The site considered here, on the enterobacterial response regulator BaeR, poses a problem of mixed chemistry. Arginine and lysine side chains, interspersed with acidic ones, surround a patch of tyrosines and small residues, so a binder must accommodate both charged and nonpolar surface. All structures and effects described are predictions, and none rests on measured binding.

Target sequence: MTISVSPTARVRVVARVKTILRRCKPQRDLQALDAESPLIVDEGRFQASWRDKLLDLTPAEFRLLKTLSQEPGKVFSREQLLNHLYDDYRVVTDRTIDSHIKNLRRKLESLDAEQSFIRAVYGVGYRWEADACRLA

Starting 71-residue minibinder: SRRERRLIARIILRQFDDIMFGLNFALDNVNELLRRASGEDRRRLRRIKREIDRALDRADADRDRFERAVQ

Predicted structure:
């Protein structure tokens, strides 16, 4: 007797759950949040560092860095980036996204001039091109 | 009218934003060329990069000045 689910039925249920989890999971590379990343983002302190060198960031620059670097290669429109500043973090700024990107890019380049960090994608927006951040 | 002035100001501010986006895009292209360049080409590209950087700062400052003037 027994309610026991046959081995075949149990295999079917497990396979269905894995398929659902794949569909619901973001297709993120968990390696991108690896402890070995040279970019450390500490949200509690509003601080970030590249290869152990601190970045002197405004709150808007910090939030843009975090948003971009958590999803390397994803192109964020300027509207999407602005929405992340207001909706998720309630940052108030009277500068444009493009102004913040200018300043953030310079601060990053001052630490590592040969690394490509941020890329403007014509007609679309900006993306992160370095290693994904490690959240502290 | 006041409403017309606000609409015109919004259009102009957006044009500054688009100029700055284009300059950020130009910087990316110059950086790509710098990765391949050597000798005099590299020196010339660095000069061009500095000019684009100055243009970016100017556009940002002019936008800020315009925004204050229309408030």

Residues numbered 78 and above belong to the target; lower numbers, and all mutations, belong to the binder, which engages through two helices. Each round modifies the parent sequence, meaning the best design so far, and only improvements are carried forward.

Introduced into the parent sequence in round 1, Asn31Gln and Leu56Ile produce a large predicted loss in binding. Leu56, on helix 2, originally rests against Lys102, while Asn31, on helix 1, only grazes Glu109. The variant has no reliable docked model, so the contacts cannot explain the loss.

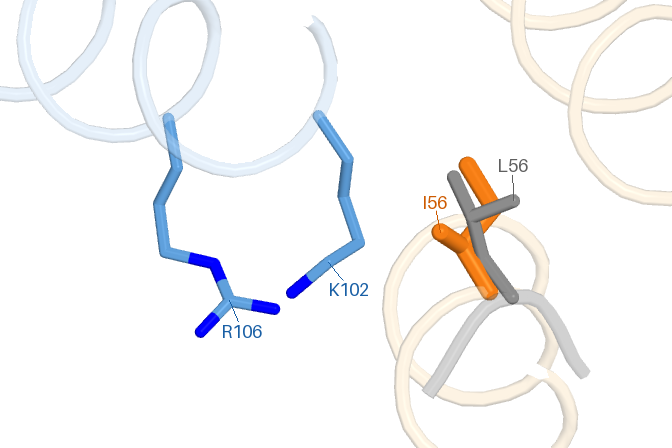
Leu56Ile beside target Lys102 and Arg106, with the old side chain gray, the new one orange and target residues blue. Only one of the repeated predictions is pictured each time, with dashes for its possible hydrogen bonds; a bond that most other predictions lack is treated as absent in the text.

In round 2, Phe21Trp with Glu67Asp seems to leave predicted affinity intact. Phe21, on helix 1, lies among Arg78, Ala120, Tyr122, Gly125 and Tyr126. The larger indole trades Ala120 for Gly123, Val124 and a hydrogen bond to the Gly125 backbone, suggesting room for another aromatic ring. Position 67 loses its marginal contact with Asp94, and Met20 leaves Asp98.

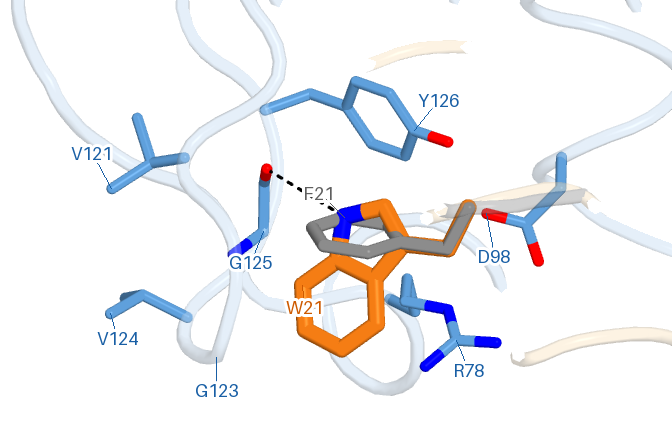
Phe21Trp with target Arg78, Gly123, Val124, Gly125 and Tyr126.

Carrying Phe25Tyr and Glu32Asp in round 3, the binder is predicted to be stronger than the parent sequence. Both helix 1 positions keep their partners: the ring lies against Ala120 and Tyr122, and the shorter acid still pairs with Arg119. These unchanged contacts do not explain the gain. Both mutations are retained.

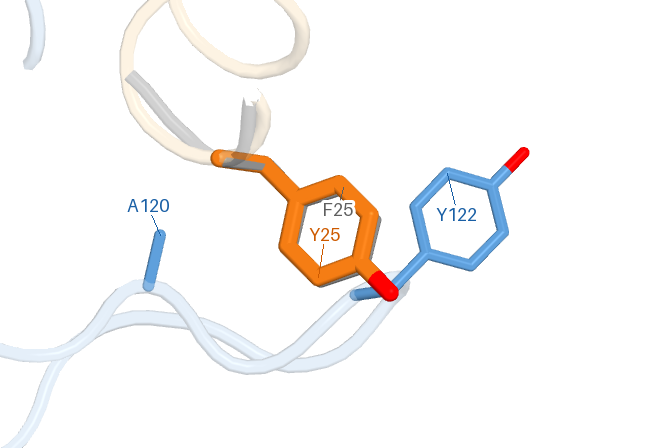
Phe25Tyr with target Ala120 and Tyr122.

With Asp17Ala, Met20Leu and Asn24Leu in round 4, computed binding stays about level. Ala17 removes a negative charge near Asp98, and Leu20 settles against that residue. Leu24 exchanges hydrogen bonds to the Asp98 backbone and Tyr126 for packing against Asp98, Lys102, Arg105 and Tyr126. The Asn31–Glu109 and Asp64–Arg95 contacts disappear, so gains and losses may cancel.

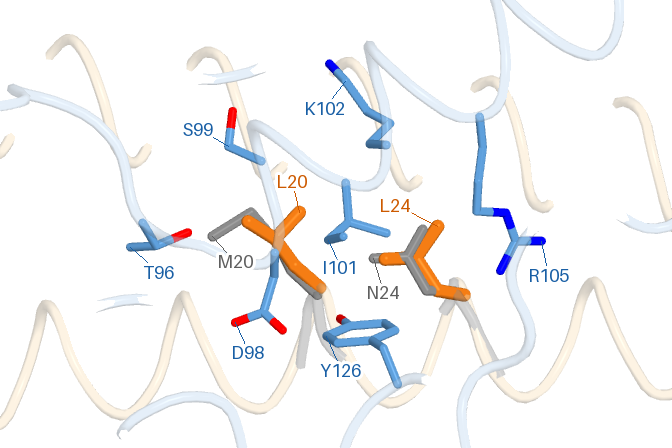
Asn24Leu and Met20Leu with target Asp98, Lys102, Arg105 and Tyr126.

Against the target, Asp17Asn, Tyr25Phe, Asp28Lys and Asp57Leu make for a much worse predicted binder in round 5. No dependable complex emerges. In the parent sequence, Asp28 pairs with Arg105 and bonds to the Ala120 backbone, while Asp57 bridges Lys102 and Arg106. Reversing one charge and removing the other plausibly undermines recognition of this basic surface.

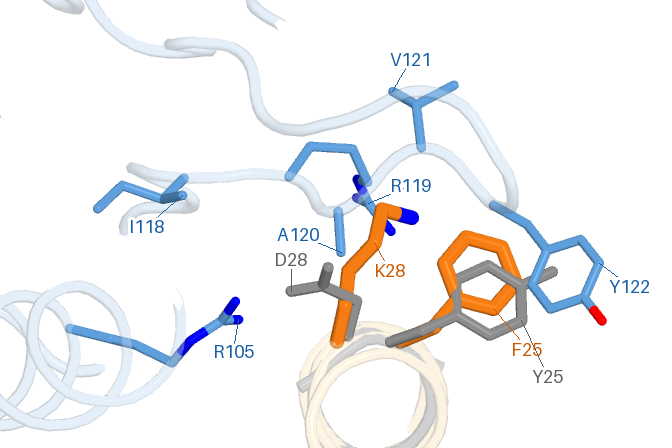
Asp28Lys and Tyr25Phe laid onto the earlier pose, near target Arg105, Ala120 and Tyr122.

The round 6 variant, with Tyr25Val, Asp32Glu, Asp57Tyr and Asp60Tyr, is expected to bind far worse. Its placement is uncertain. Tyrosines cannot reproduce the salt bridges from Asp57 to Lys102 and Arg106 or from Asp60 to Arg95 and Lys102, and valine offers Tyr122 less surface than a ring does. Any of these may contribute.

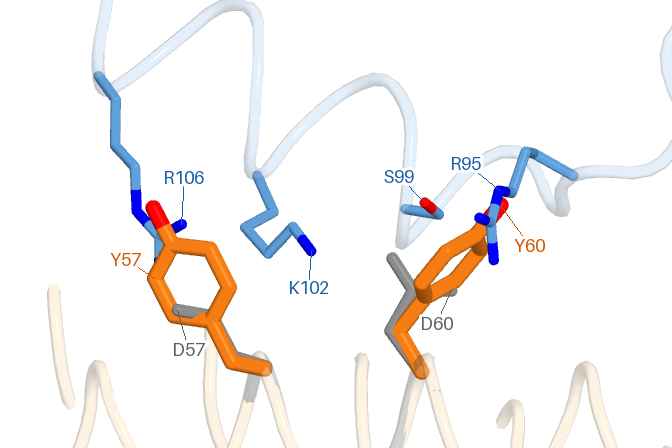
Asp60Tyr and Asp57Tyr laid onto the earlier pose, near target Arg95, Lys102 and Arg106.

Introduced in round 7, Asp32Asn and Arg35Val produce a predicted loss in binding. The salt bridge from position 32 to Arg119 becomes a neutral hydrogen bond. Val35 removes a positive charge near Arg119 but only brushes Leu135, apparently too little compensation.

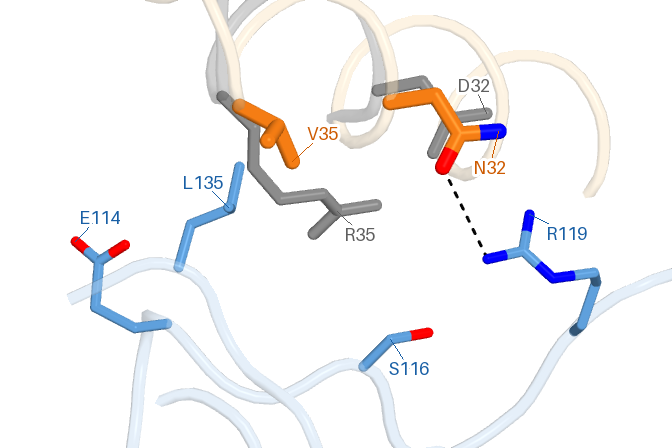
Arg35Val and Asp32Asn with target Arg119 and Leu135.

In round 8, the combination of Asn24Leu, Asp53Asn and Asp64Gln seems to enhance predicted affinity. Leu24 again lies against Asp98, Lys102, Arg105 and Tyr126, now with a backbone hydrogen bond to Arg105. On helix 2, Asn53 replaces a salt bridge to Arg106 with a hydrogen bond, and Gln64 bonds to Arg95 while removing a charge near Asp94. Because Leu24 also appeared in the neutral round 4, it cannot be credited alone. All three are retained.

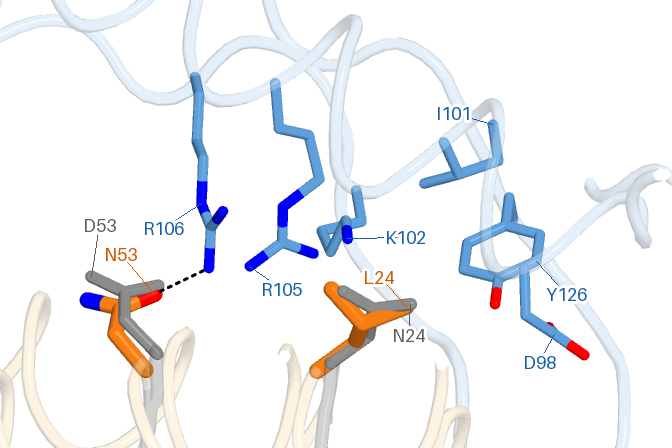
Asn24Leu and Asp53Asn with target Lys102, Arg105, Arg106 and Tyr126.

Carrying Asp17Glu, Arg42Glu, Leu56Ala and Asp57Ser in round 9, the binder is predicted to be much weaker. Glu17 preserves the contacts with Arg78 and Thr96, and position 42 loses only a faint one with Glu114. The likelier cost lies where Ala56 largely withdraws from Lys102 and Ser57 offers Arg106 a hydrogen bond in place of the aspartate's salt bridges.

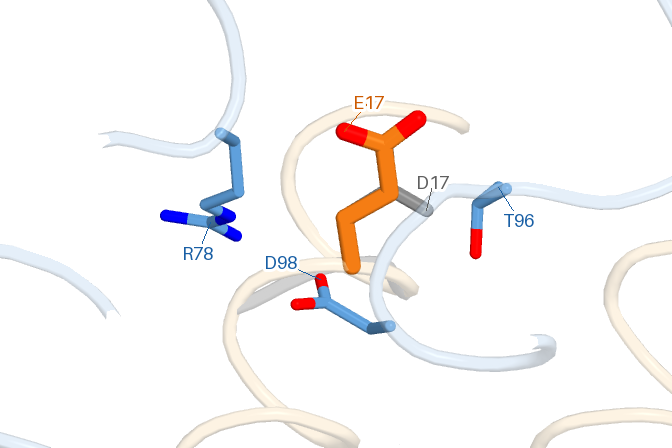
Asp17Glu with target Arg78, Thr96 and Asp98.

With Tyr25Arg, Arg35Ala, Lys49Asn and Arg63Lys in round 10, computed binding falls sharply. Arg25 still reaches Ala120 and Tyr122, and Lys63 still meets Thr96, but Ala35 makes no lasting contact and Asn49 forfeits the salt bridge to Glu109. Phe21 also parts from Tyr122, suggesting a disturbed aromatic cluster.

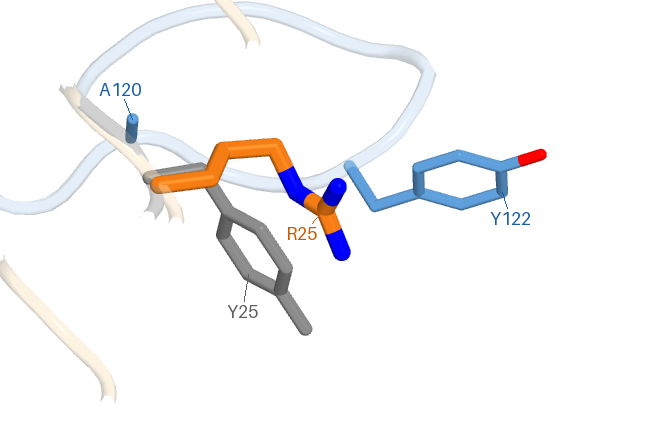
Tyr25Arg with target Ala120 and Tyr122.

Against the target, Asp28Trp, Asn53Asp, Leu56Trp and Gln64Ala make for a far poorer predicted binder in round 11. No credible binding mode is found. Trp28 cannot pair ionically with Arg105, Ala64 cannot supply the side-chain bond to Arg95, and Trp56 may crowd Lys102.

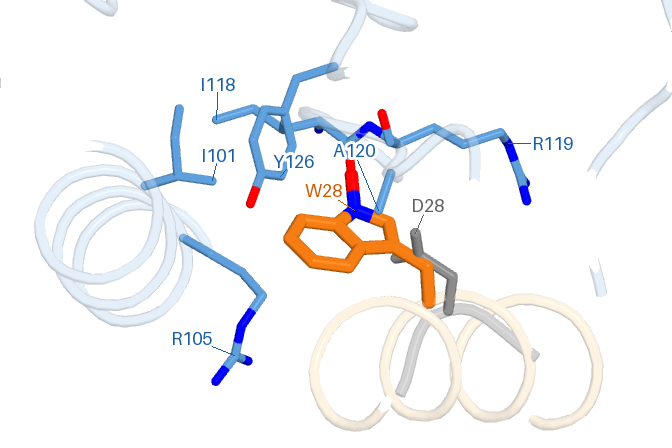
Asp28Trp with target Arg105, Arg119 and Ala120.

The round 12 variant, with Arg42His, Asp57Tyr and Glu67Asp, is expected to bind worse. Positions 42 and 67 contribute little contact before or after. Tyr57 leans against Lys102 and hydrogen-bonds to Arg106, but the salt bridges vanish, as does the Asn53 bond to Arg106. This suggests that neutral contacts substitute poorly for the carboxylate.

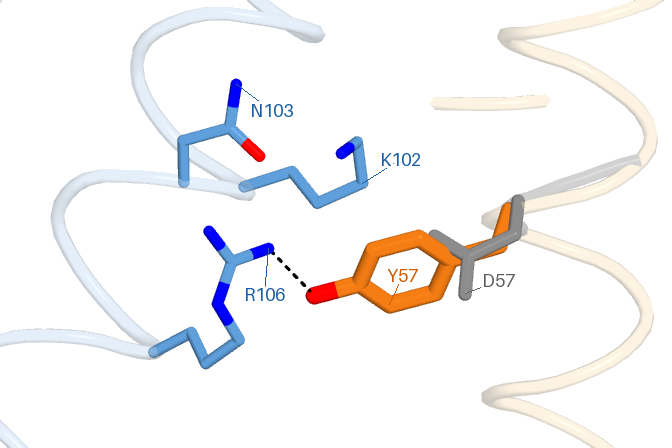
Asp57Tyr with target Lys102 and Arg106.

Introduced in round 13, Ile19Thr, Met20Leu, Leu27Glu and Glu67His produce a predicted gain in binding. Thr19 stays clear of the target, Leu20 maintains contact with Asp98, and His67 remains marginal. Glu27 turns a glancing contact with Arg105 into a salt bridge, despite nearby Glu109, and Asp17 gains a hydrogen bond to Thr96. The new ion pair is a plausible but untested cause. All four are retained.

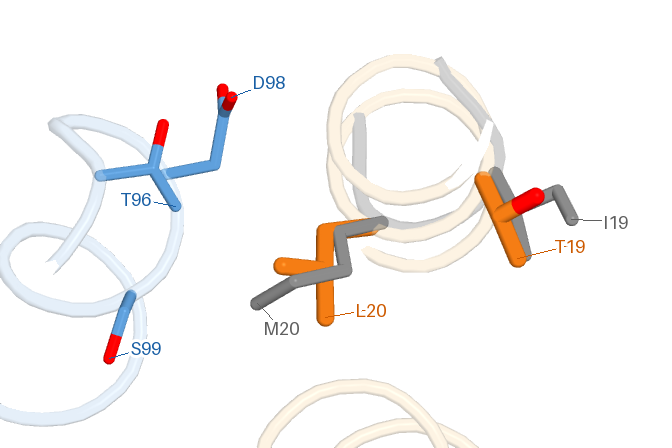
Met20Leu and Ile19Thr with target Thr96, Asp98 and Ser99.

In round 14, the combination of Glu27Thr, Lys49Met and Arg63His seems to diminish predicted affinity greatly. Thr27 keeps only a hydrogen bond to Arg105, and Met49 abandons Glu109, while His63 stays against Thr96. The Asp17–Thr96 and Leu24–Arg105 hydrogen bonds also lapse. Lost charge pairing probably contributes.

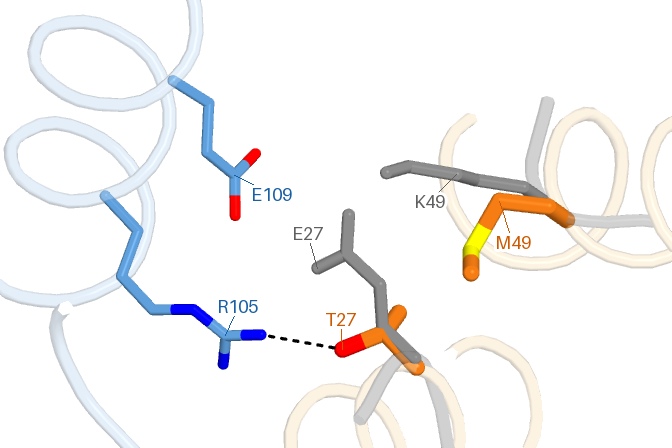
Glu27Thr and Lys49Met with target Arg105 and Glu109.

Carrying Leu20Glu, Lys49Glu, Asp57Lys and Asp60Glu in round 15, the binder is predicted to be far weaker. It cannot be placed reliably, but the earlier geometry suggests repulsion: Glu20 would face Asp98, Glu49 would face Glu109, and Lys57 would sit between Lys102 and Arg106.

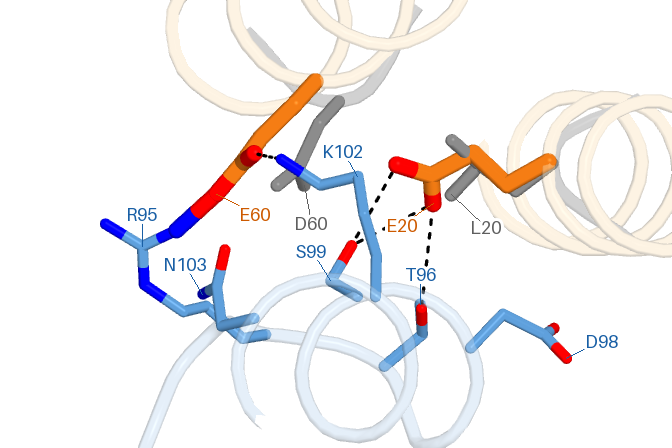
Asp60Glu and Leu20Glu with target Arg95, Asp98 and Lys102.

With Phe21Leu, Leu24Glu, Glu27Gln and Leu56Val in round 16, computed binding drops steeply. The binder shifts, and Leu21 misses Ala120, Val121 and Tyr122. Glu24 pairs with Arg105 but leaves Lys102 and Tyr126, Gln27 disengages, and Val56 stays on Lys102. Relocating the salt bridge apparently cannot offset the lost packing.

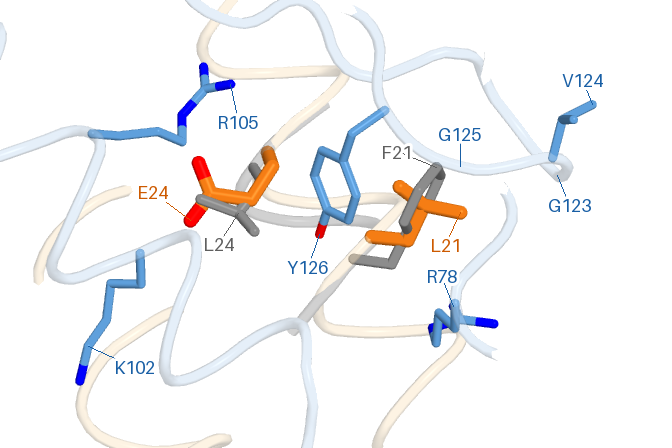
Phe21Leu and Leu24Glu with target Arg78, Lys102, Arg105 and Tyr126.

Against the target, Phe21Arg, Arg35Tyr, Lys49Arg and Asp60Ser make for a much worse predicted binder in round 17. Arg21 keeps Tyr126 but gives up the other packing partners and brings positive charge near Arg78. Tyr35 finds no partner, Arg49 fails to hold Glu109 despite its charge, and Ser60 bonds to Ser99 without the salt bridges to Arg95 and Lys102.

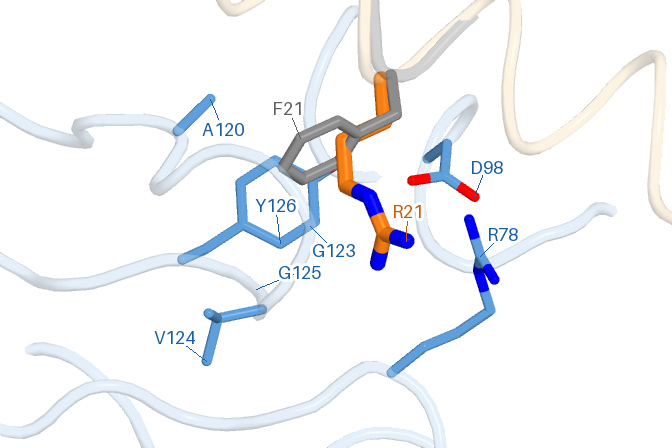
Phe21Arg with target Arg78, Gly125 and Tyr126.

The best design overall comes from round 13 and includes the mutations of rounds 3 and 8. It is predicted to bind far better than the starting design, with a confidently modelled interface.

Final sequence: SRRERRLIARIILRQFDDTLFGLLYAEDNVNDLLRRASGEDRRRLRRIKREINRALDRADADRQRFHRAVQ

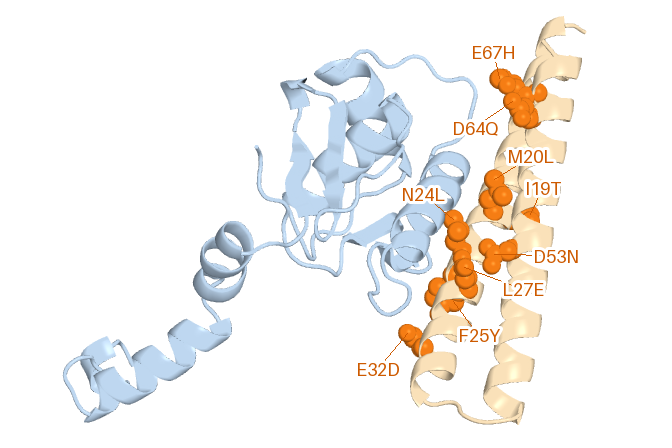
The final complex, with the target pale blue, the binder pale orange and side chains that differ from the start as orange spheres.

For this target, the predictions favor aromatic rings at binder positions 21 and 25, against the strands and loop spanning Ala120 to Tyr126, with leucines at 20, 24 and 56 along the helix bearing Asp98 and Lys102. Around these they favor acids facing basic residues: Asp18 to Arg78, Glu27 and Asp28 to Arg105, Asp32 to Arg119, Asp57 to Lys102 and Arg106, and Asp60 to Arg95 and Lys102. Lys49 complements Glu109, and neutral amides serve at 53 and 64. They disfavor replacing the ring at 21 with leucine or arginine, resizing Leu56, removing the charges at 28, 32, 49, 57 or 60, and confronting the target with charges of its own sign. Since every round combines mutations, each single-position preference remains an inference.